Target, a YozE SAM-like domain-containing protein from Virgibacillus: MVIKNSATLSRDYFQSYFKLRMNTLGCSLDEARDQTYEKFFGENEERFGKATYVHFLEAYEEMSEEIDKR

Starting design, an 83-residue minibinder: NSVERIGDYLVAKKFDKSDDSYLYLVAKMDGDKIISFDIYELSKDDANVDYEELINEFKENGDEVVVKEGKEDAKAFIEKVAQ

A model of the two together, with the target as the first chain:
């Protein structure tokens, strides 16, 4: 098996991941953010590179702003 | 972008033009509910991913999601996320 994620995960990756967790588990955006942080960054914030962590933060900020507008 | 059902699994494919990559959303279903899922981000050079191989990777390495109260038709929701 040679299915392997890109070295850097995108903002769209995390936005989709947040949406899936929120809908599947019935949790808030903040809960999805905390769960995702623990999964990907809990042992080491730079586990997938610094750019991936920045994309995670940007995804959260963008979705939080969209929720506030609605 | 597409969504296909393969046995107990849904696979949605979404192109991320900002990074020249594809997002593959894989979910295991129990009836109308998602009971586990993962997302794979692969470069456009891997655009010919065999869905059976993707599902096999998901089976071996996917996290089990504890479903408390999923609220809606999972297929329709995955289609929205894949837009």
């Amino acid at each position: 098996m040679v299915i392997k994620n890109s070295a850097t995960l995108s903002r769209d990756y995390f936005q989709s991941y947040f949406k899936l967790r929120m809908n599947t588990l019935g949790c808030s955006l903040d809960e999805a953010r905390d769960q995702t942080y623990e999964k990907f960054f809990g042992e080491n914030e730079e586990r997938f590179g610094k750019a991936t962590y920045v994309h995670f933060l940007e995804a959260y900020e963008e979705m939080s702003e969209e929720i506030d507008k609605r | 972008n597409s969504v296909e059902r393969i046995g107990d699994y849904l696979v949605a494919k979404k192109f991320d033009k900002s990074d020249d990559s594809y997002l593959y959303l894989v979910a295991k279903m129990d009836g109308d509910k998602i009971i586990s899922f993962d997302i794979y981000e692969l470069s456009k050079d891997d655009a010919n991913v065999d869905y059976e191989e993707l599902i096999n990777e998901f089976k071996e390495n996917g996290d089990e999601v504890v479903v408390k109260e999923g609220k809606e038709d999972a297929k329709a929701f995955i289609e929205k996320v894949a837009q």

The site comprised the target's N-terminal loop and the helical surface running from Arg11 to Leu25. The binder's fourth strand lay along it, with Phe37 and Ile39 against target Tyr17 and Leu20, and Glu41 beside the loop. All structures and effects described here came from a model and remain unverified predictions.

## Variant 1: Glu41Met

Glu41Met was predicted to weaken binding severely. Binder Glu41 had made backbone hydrogen bonds with target Asn5 and Ser6, rested against Leu9 and Tyr13, and hydrogen-bonded to Ser10. With methionine, the binder could not be placed reliably, suggesting that a hydrophobic side chain suited this partly polar spot poorly.

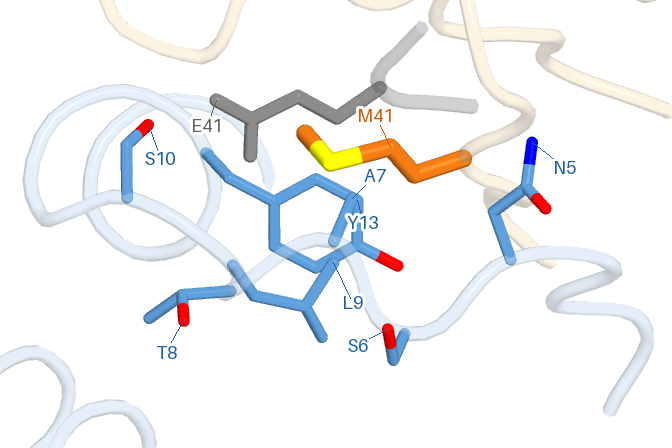
Glu41Met near target Asn5, Ser6, Ser10 and Tyr13, with the old side chain gray, the new one orange and target residues blue. These views use one predicted model apiece and draw its polar contacts as dashes; the discussion ignores those that don't recur across predictions.

## Variant 2: Asn56Asp

Asn56Asp left predicted affinity essentially unchanged. Neither residue, on the binder's first helix, kept a lasting contact with the target, so the added charge probably had little to act on.

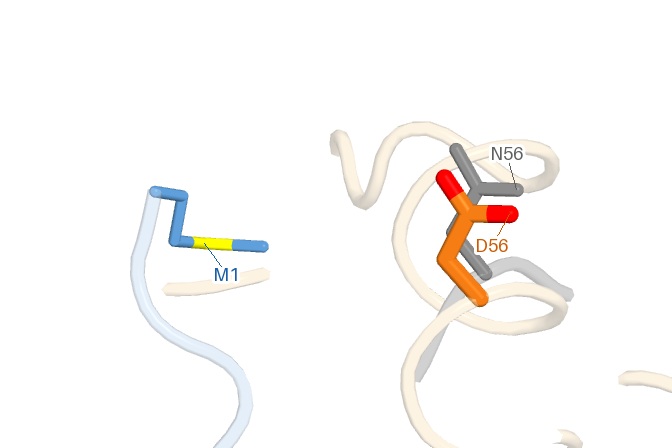
Asn56Asp shown with target Met1.

## Variant 3: Glu41Leu and Lys71Asn

Glu41Leu with Lys71Asn was expected to reduce affinity sharply. No dependable binding arrangement emerged. Binder Lys71, in a loop, had only grazed target Asn23, so another hydrophobic replacement for Glu41 was the likelier cause, although the substitutions were not separated.

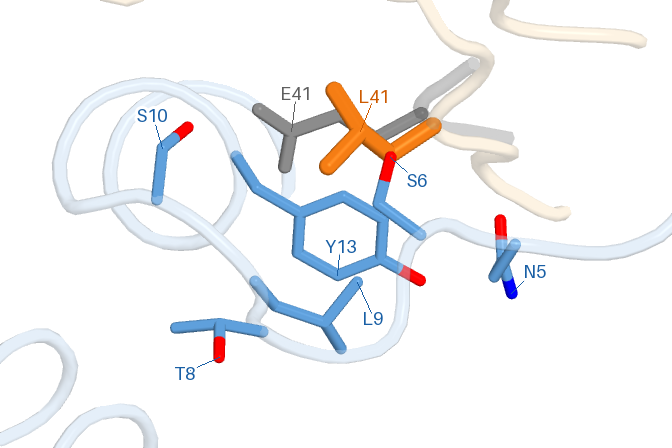
Glu41Leu near target Ser6, Leu9, Ser10 and Tyr13, with the variant superimposed on the reference pose.

## Variant 4: Glu41Asp and Phe77Leu

Glu41Asp with Phe77Leu was predicted to be tolerated, without gain. Binder Asp41 kept the backbone bonds to target Asn5, Ser6 and Ser10, though it lost the other hydrogen bond to Ser10. On the binder's second helix, Leu77 still touched target Asn23 but no longer reached Leu20. A shorter charged residue apparently sufficed at position 41.

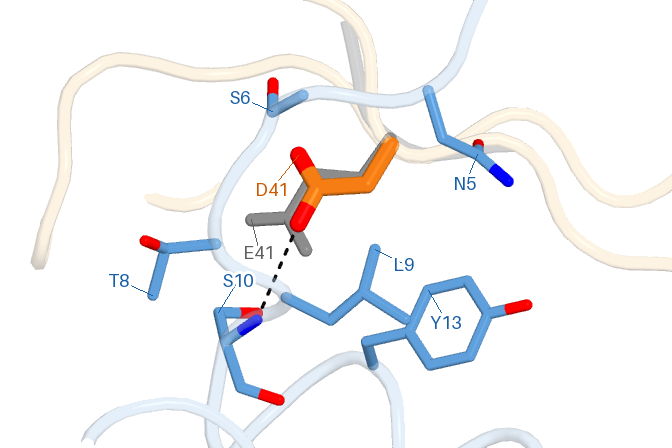
Glu41Asp near target Asn5, Ser6, Ser10 and Tyr13.

## Variant 5: Leu42Ala

Predicted affinity decreased with Leu42Ala. Binder Leu42, on the fourth strand, had only brushed target Lys4, Asn5 and Ser6. With alanine those touches disappeared, as did neighboring Glu41's backbone bonds to Asn5 and Ser6, while binder Asp63 picked up target Lys39. Leucine's bulk may have helped hold strand and target loop together.

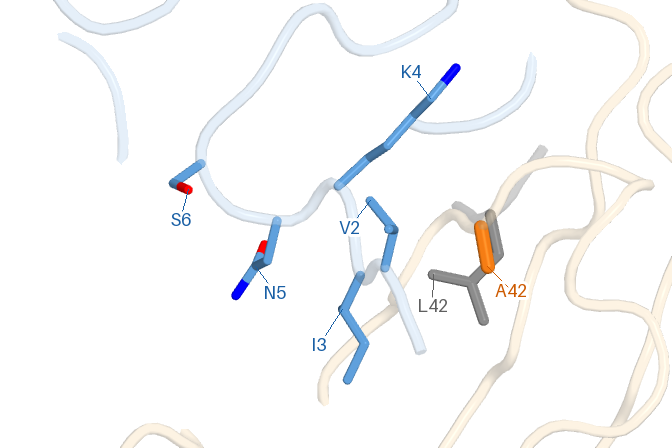
Leu42Ala beside target residues Val2 to Ser6.

## Variant 6: Glu41Met and Val65Ala

For Glu41Met with Val65Ala, the predicted effect was strongly negative. The binder again found no well-defined position. Its loop residue Val65 had made no persistent target contact, and Glu41Met alone had already been enough to produce such a loss.

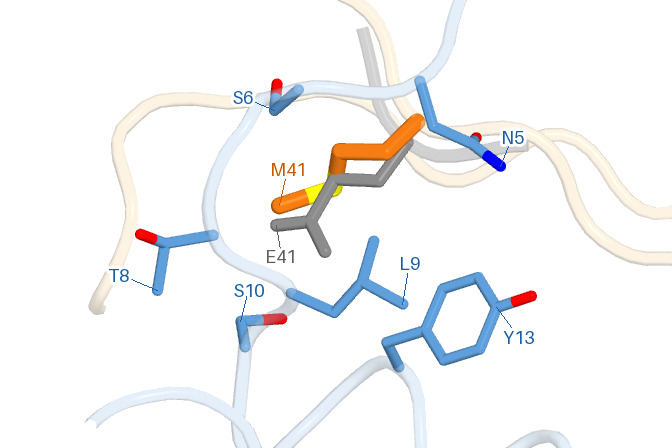
Glu41Met near target Ser6, Leu9, Ser10 and Tyr13, with the variant overlaid on the reference pose.

## Variant 7: Ile39Val and Phe77Thr

Ile39Val with Phe77Thr was predicted to strengthen binding, and this variant became the reference. Binder Val39 kept the backbone bond to target Tyr13 and contact with Tyr13 and Tyr17, but gave up Ser16 and Leu20. Binder Thr77 only skimmed target Asn23 and Thr24, where phenylalanine had pressed on Leu20 and Asn23.

Binder Lys80 gained a hydrogen bond to target Asn23, while binder Leu25 lost target Leu20. Smaller side chains may have let the surfaces settle differently, but this variant alone could credit neither substitution.

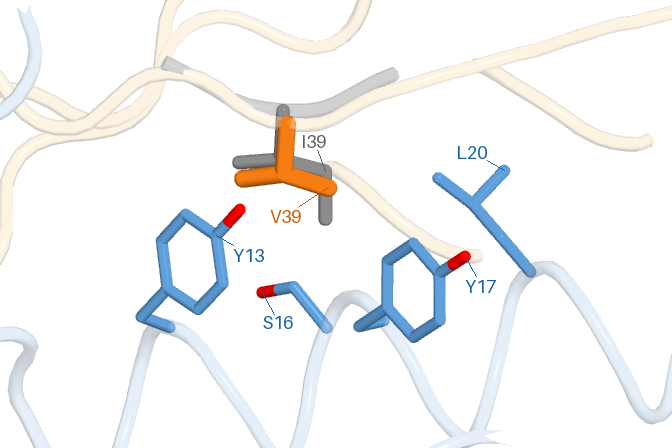
Ile39Val among target Tyr13, Ser16, Tyr17 and Leu20.

## Variant 8: Glu53Asp and Lys68Arg

Glu53Asp with Lys68Arg made little difference to predicted affinity. On the binder's first helix, Asp53 lost glutamate's hydrogen bond to the target Met1 backbone but lay against Met1 and Ile3. Binder Arg68, in a loop, grazed target Thr24 and Leu25, much as lysine had grazed Leu25. Both substitutions preserved charge, and neither was kept.

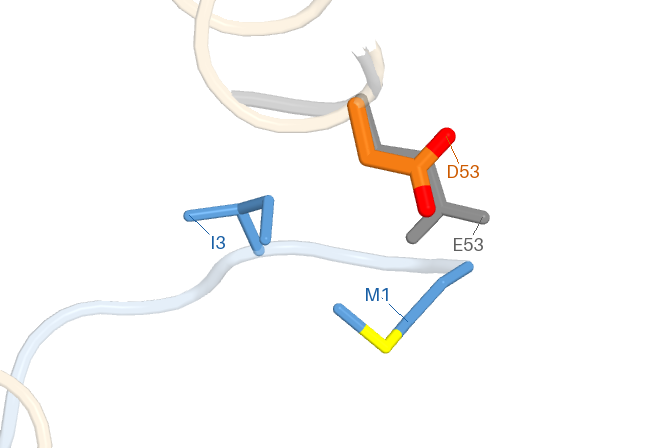
Glu53Asp beside target Met1 and Ile3.

## Variant 9: Ser18Asp

The predicted effect of Ser18Asp was neutral. The serine, in a binder loop, had lightly touched target Ser10, whereas aspartate sat near the like charge of target Asp12. Any repulsion seemed small, perhaps because water screened it.

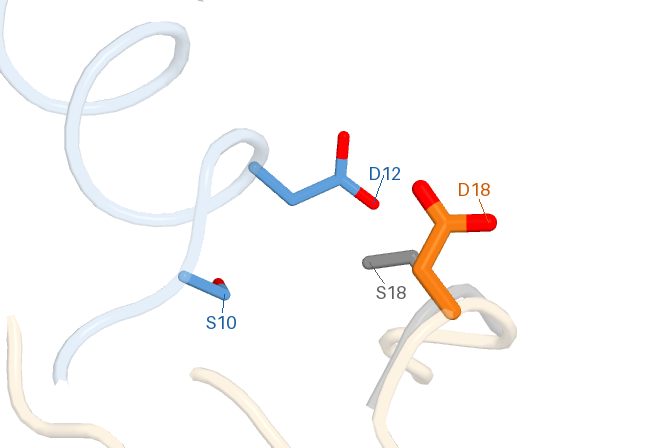
Ser18Asp near target Ser10 and Asp12.

## Variant 10: Glu41Lys and Glu57His

Glu41Lys with Glu57His was expected to leave affinity about level. Binder Lys41 lost the hydrogen bonds to target Ser10 but kept the backbone bonds to Asn5 and Ser6 and contact with Leu9 and Tyr13. Binder His57 touched target Ile3, as glutamate had.

Glutamate, aspartate and lysine had now all been accommodated at position 41, unlike methionine and leucine. The position therefore seemed to need a hydrophilic side chain rather than a particular charge.

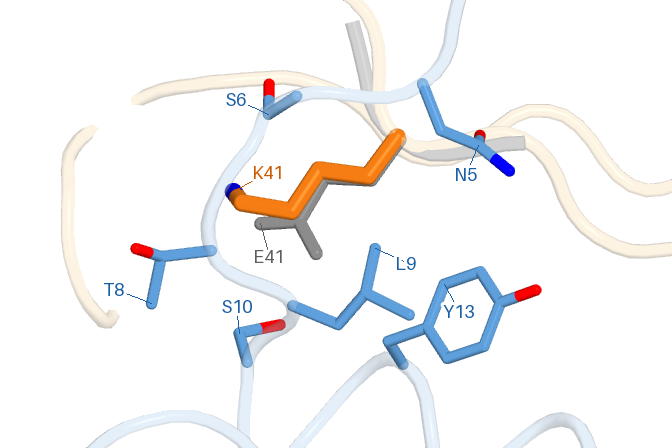
Glu41Lys near target Ser6, Leu9, Ser10 and Tyr13.

## Variant 11: Lys17Phe and Asp19Val

Lys17Phe with Asp19Val was predicted to be tolerated but no better. In this binder loop, neither residue at position 17 held a target contact, and Val19 touched target Ser10 as aspartate had. Binder Glu41 lost its close fit against target Leu9 and Ser10. The added hydrophobic surface apparently found no new partner.

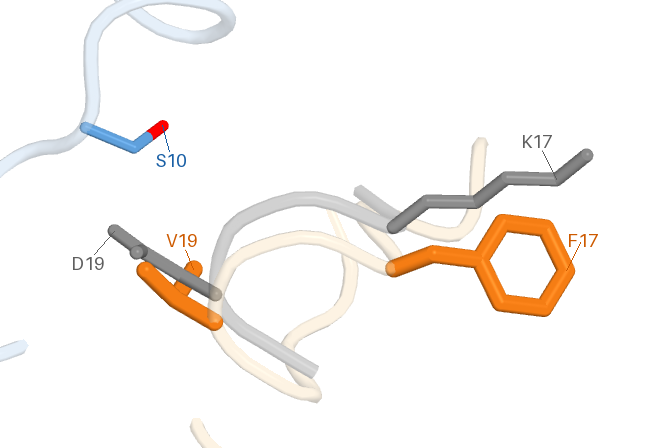
Asp19Val and Lys17Phe shown with target Ser10.

## Variant 12: Val39Ile

Predicted affinity hardly moved with the reversion Val39Ile. Binder Ile39 regained target Ser16 and Leu20, and binder Lys14 hydrogen-bonded to that serine, while binder Lys80 lost its bond to target Asn23. Since either residue served at position 39, Phe77Thr was the more probable source of the earlier gain. Val39 stayed in the reference.

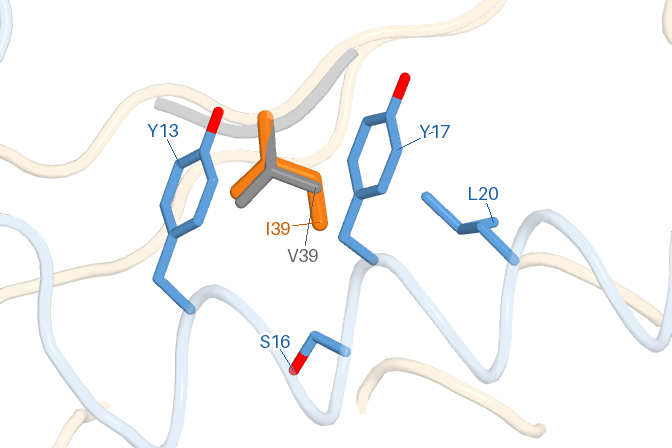
Val39Ile among target Tyr13, Ser16, Tyr17 and Leu20.

## Variant 13: Asp16Ser

Asp16Ser was expected neither to enhance nor to reduce affinity appreciably. Binder Asp16, on the second strand, had hydrogen-bonded to target Ser10 while lying near the like-charged Asp12. Serine removed that charge and bonded to target Asp12 instead, in what appeared to be an even trade.

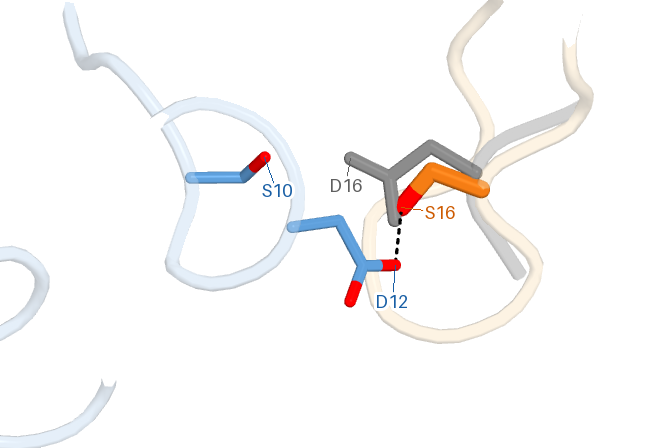
Asp16Ser near target Ser10 and Asp12.

## Variant 14: Lys68Phe

Lys68Phe was predicted to be advantageous and was carried into the reference. Binder Lys68 had scarcely reached target Leu25, whereas phenylalanine rested against Thr24. Binder Glu69 gained a backbone-to-backbone hydrogen bond with that threonine, Val66 replaced Val65 against target Leu25, and Leu42 met target Ile3. The ring probably helped seat the binder loop on the end of the target helix, which the charged lysine and arginine had only skimmed.

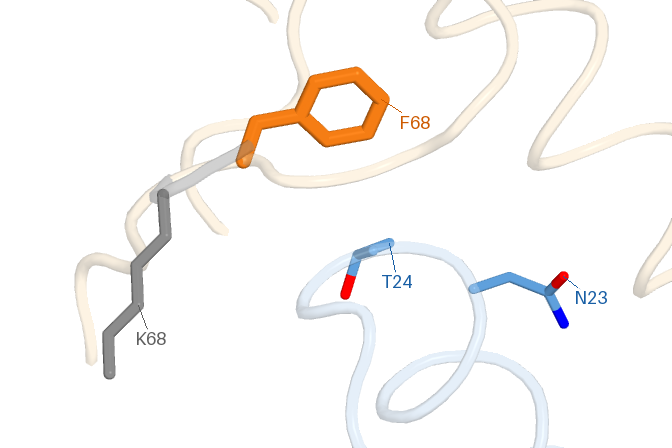
Lys68Phe near target Asn23 and Thr24, with the previous binder superimposed on the new pose.

## Variant 15: Lys14Glu and Val49Ala

Lys14Glu with Val49Ala was predicted to be highly damaging. The complex no longer took a reliable shape. Binder Lys14, on the second strand, had hydrogen-bonded to target Ser16 near Lys19, while binder Val49 had only brushed target Ile3. Lys14 had formed a salt bridge with target Asp12 in the starting design, so glutamate may have been repelled there, but neither substitution was tried alone.

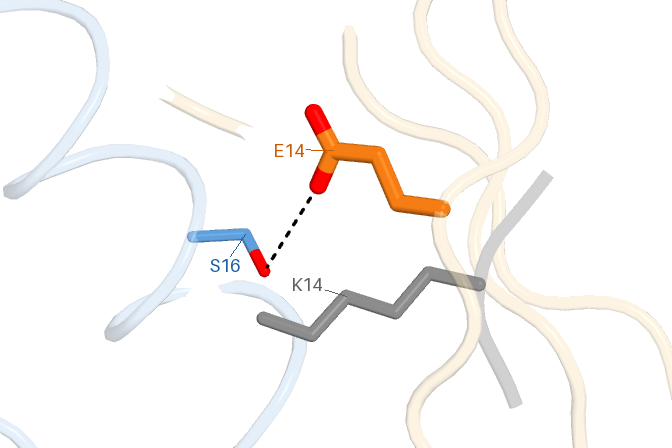
Lys14Glu beside target Ser16.

## Variant 16: Val81Gln

Predicted affinity fell steeply with Val81Gln. Binder Val81, on the second helix, had nestled against target Ser16, Lys19 and Leu20. Glutamine retained contact with the latter two and hydrogen-bonded to the backbone of Ser16 and Leu20, and binder Asp38 gained a salt bridge with target Lys39. These gains did not explain the loss. Possibly a longer, polar side chain fitted poorly against a helix whose backbone was already hydrogen-bonded.

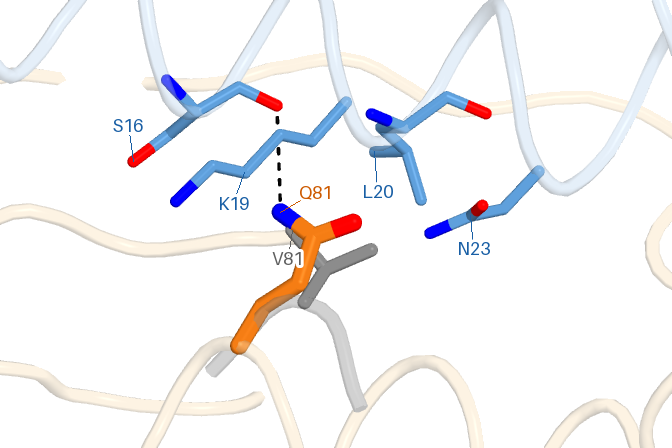
Val81Gln among target Ser16, Lys19, Leu20 and Asn23.

## The final design

The best design was variant 14, carrying Ile39Val, Phe77Thr and Lys68Phe. It had a confidently modelled interface and was predicted to bind far better than the starting design.

Final sequence: NSVERIGDYLVAKKFDKSDDSYLYLVAKMDGDKIISFDVYELSKDDANVDYEELINEFKENGDEVVVFEGKEDAKATIEKVAQ

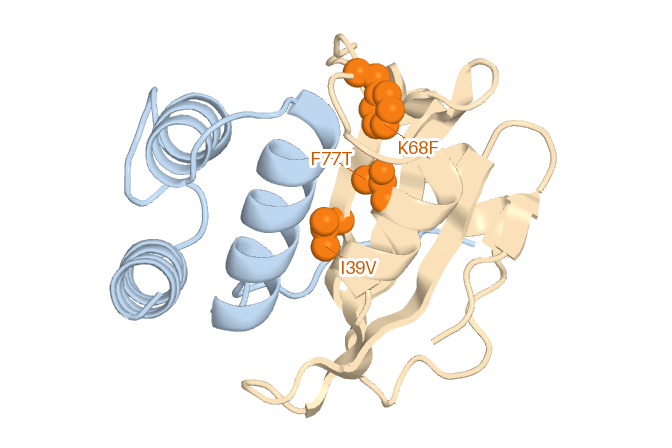
The whole final complex, with the target pale blue, the binder pale orange and side chains that differ from the start as orange spheres.

## What the target wanted

The predictions favored a binder strand held by backbone bonds to target Asn5, Ser6 and Tyr13, with a charged side chain of either sign at binder position 41, leucine at 42, and valine or isoleucine at 39. Binder Phe37 covered target Tyr17, Leu20, Arg21 and Thr24, though it was never varied. Along the target helix, they favored a compact hydrophobic residue at binder position 81, an aromatic ring at 68 against target Thr24, and probably a small threonine at 77 by target Asn23.

They disfavored methionine or leucine at binder position 41, alanine at 42, glutamine at 81 and, less certainly, glutamate in place of Lys14. The changes tried at binder positions 16 to 19, 53, 56 and 57 offered no predicted gain, and extra hydrogen bonds alone were no guarantee of higher predicted affinity.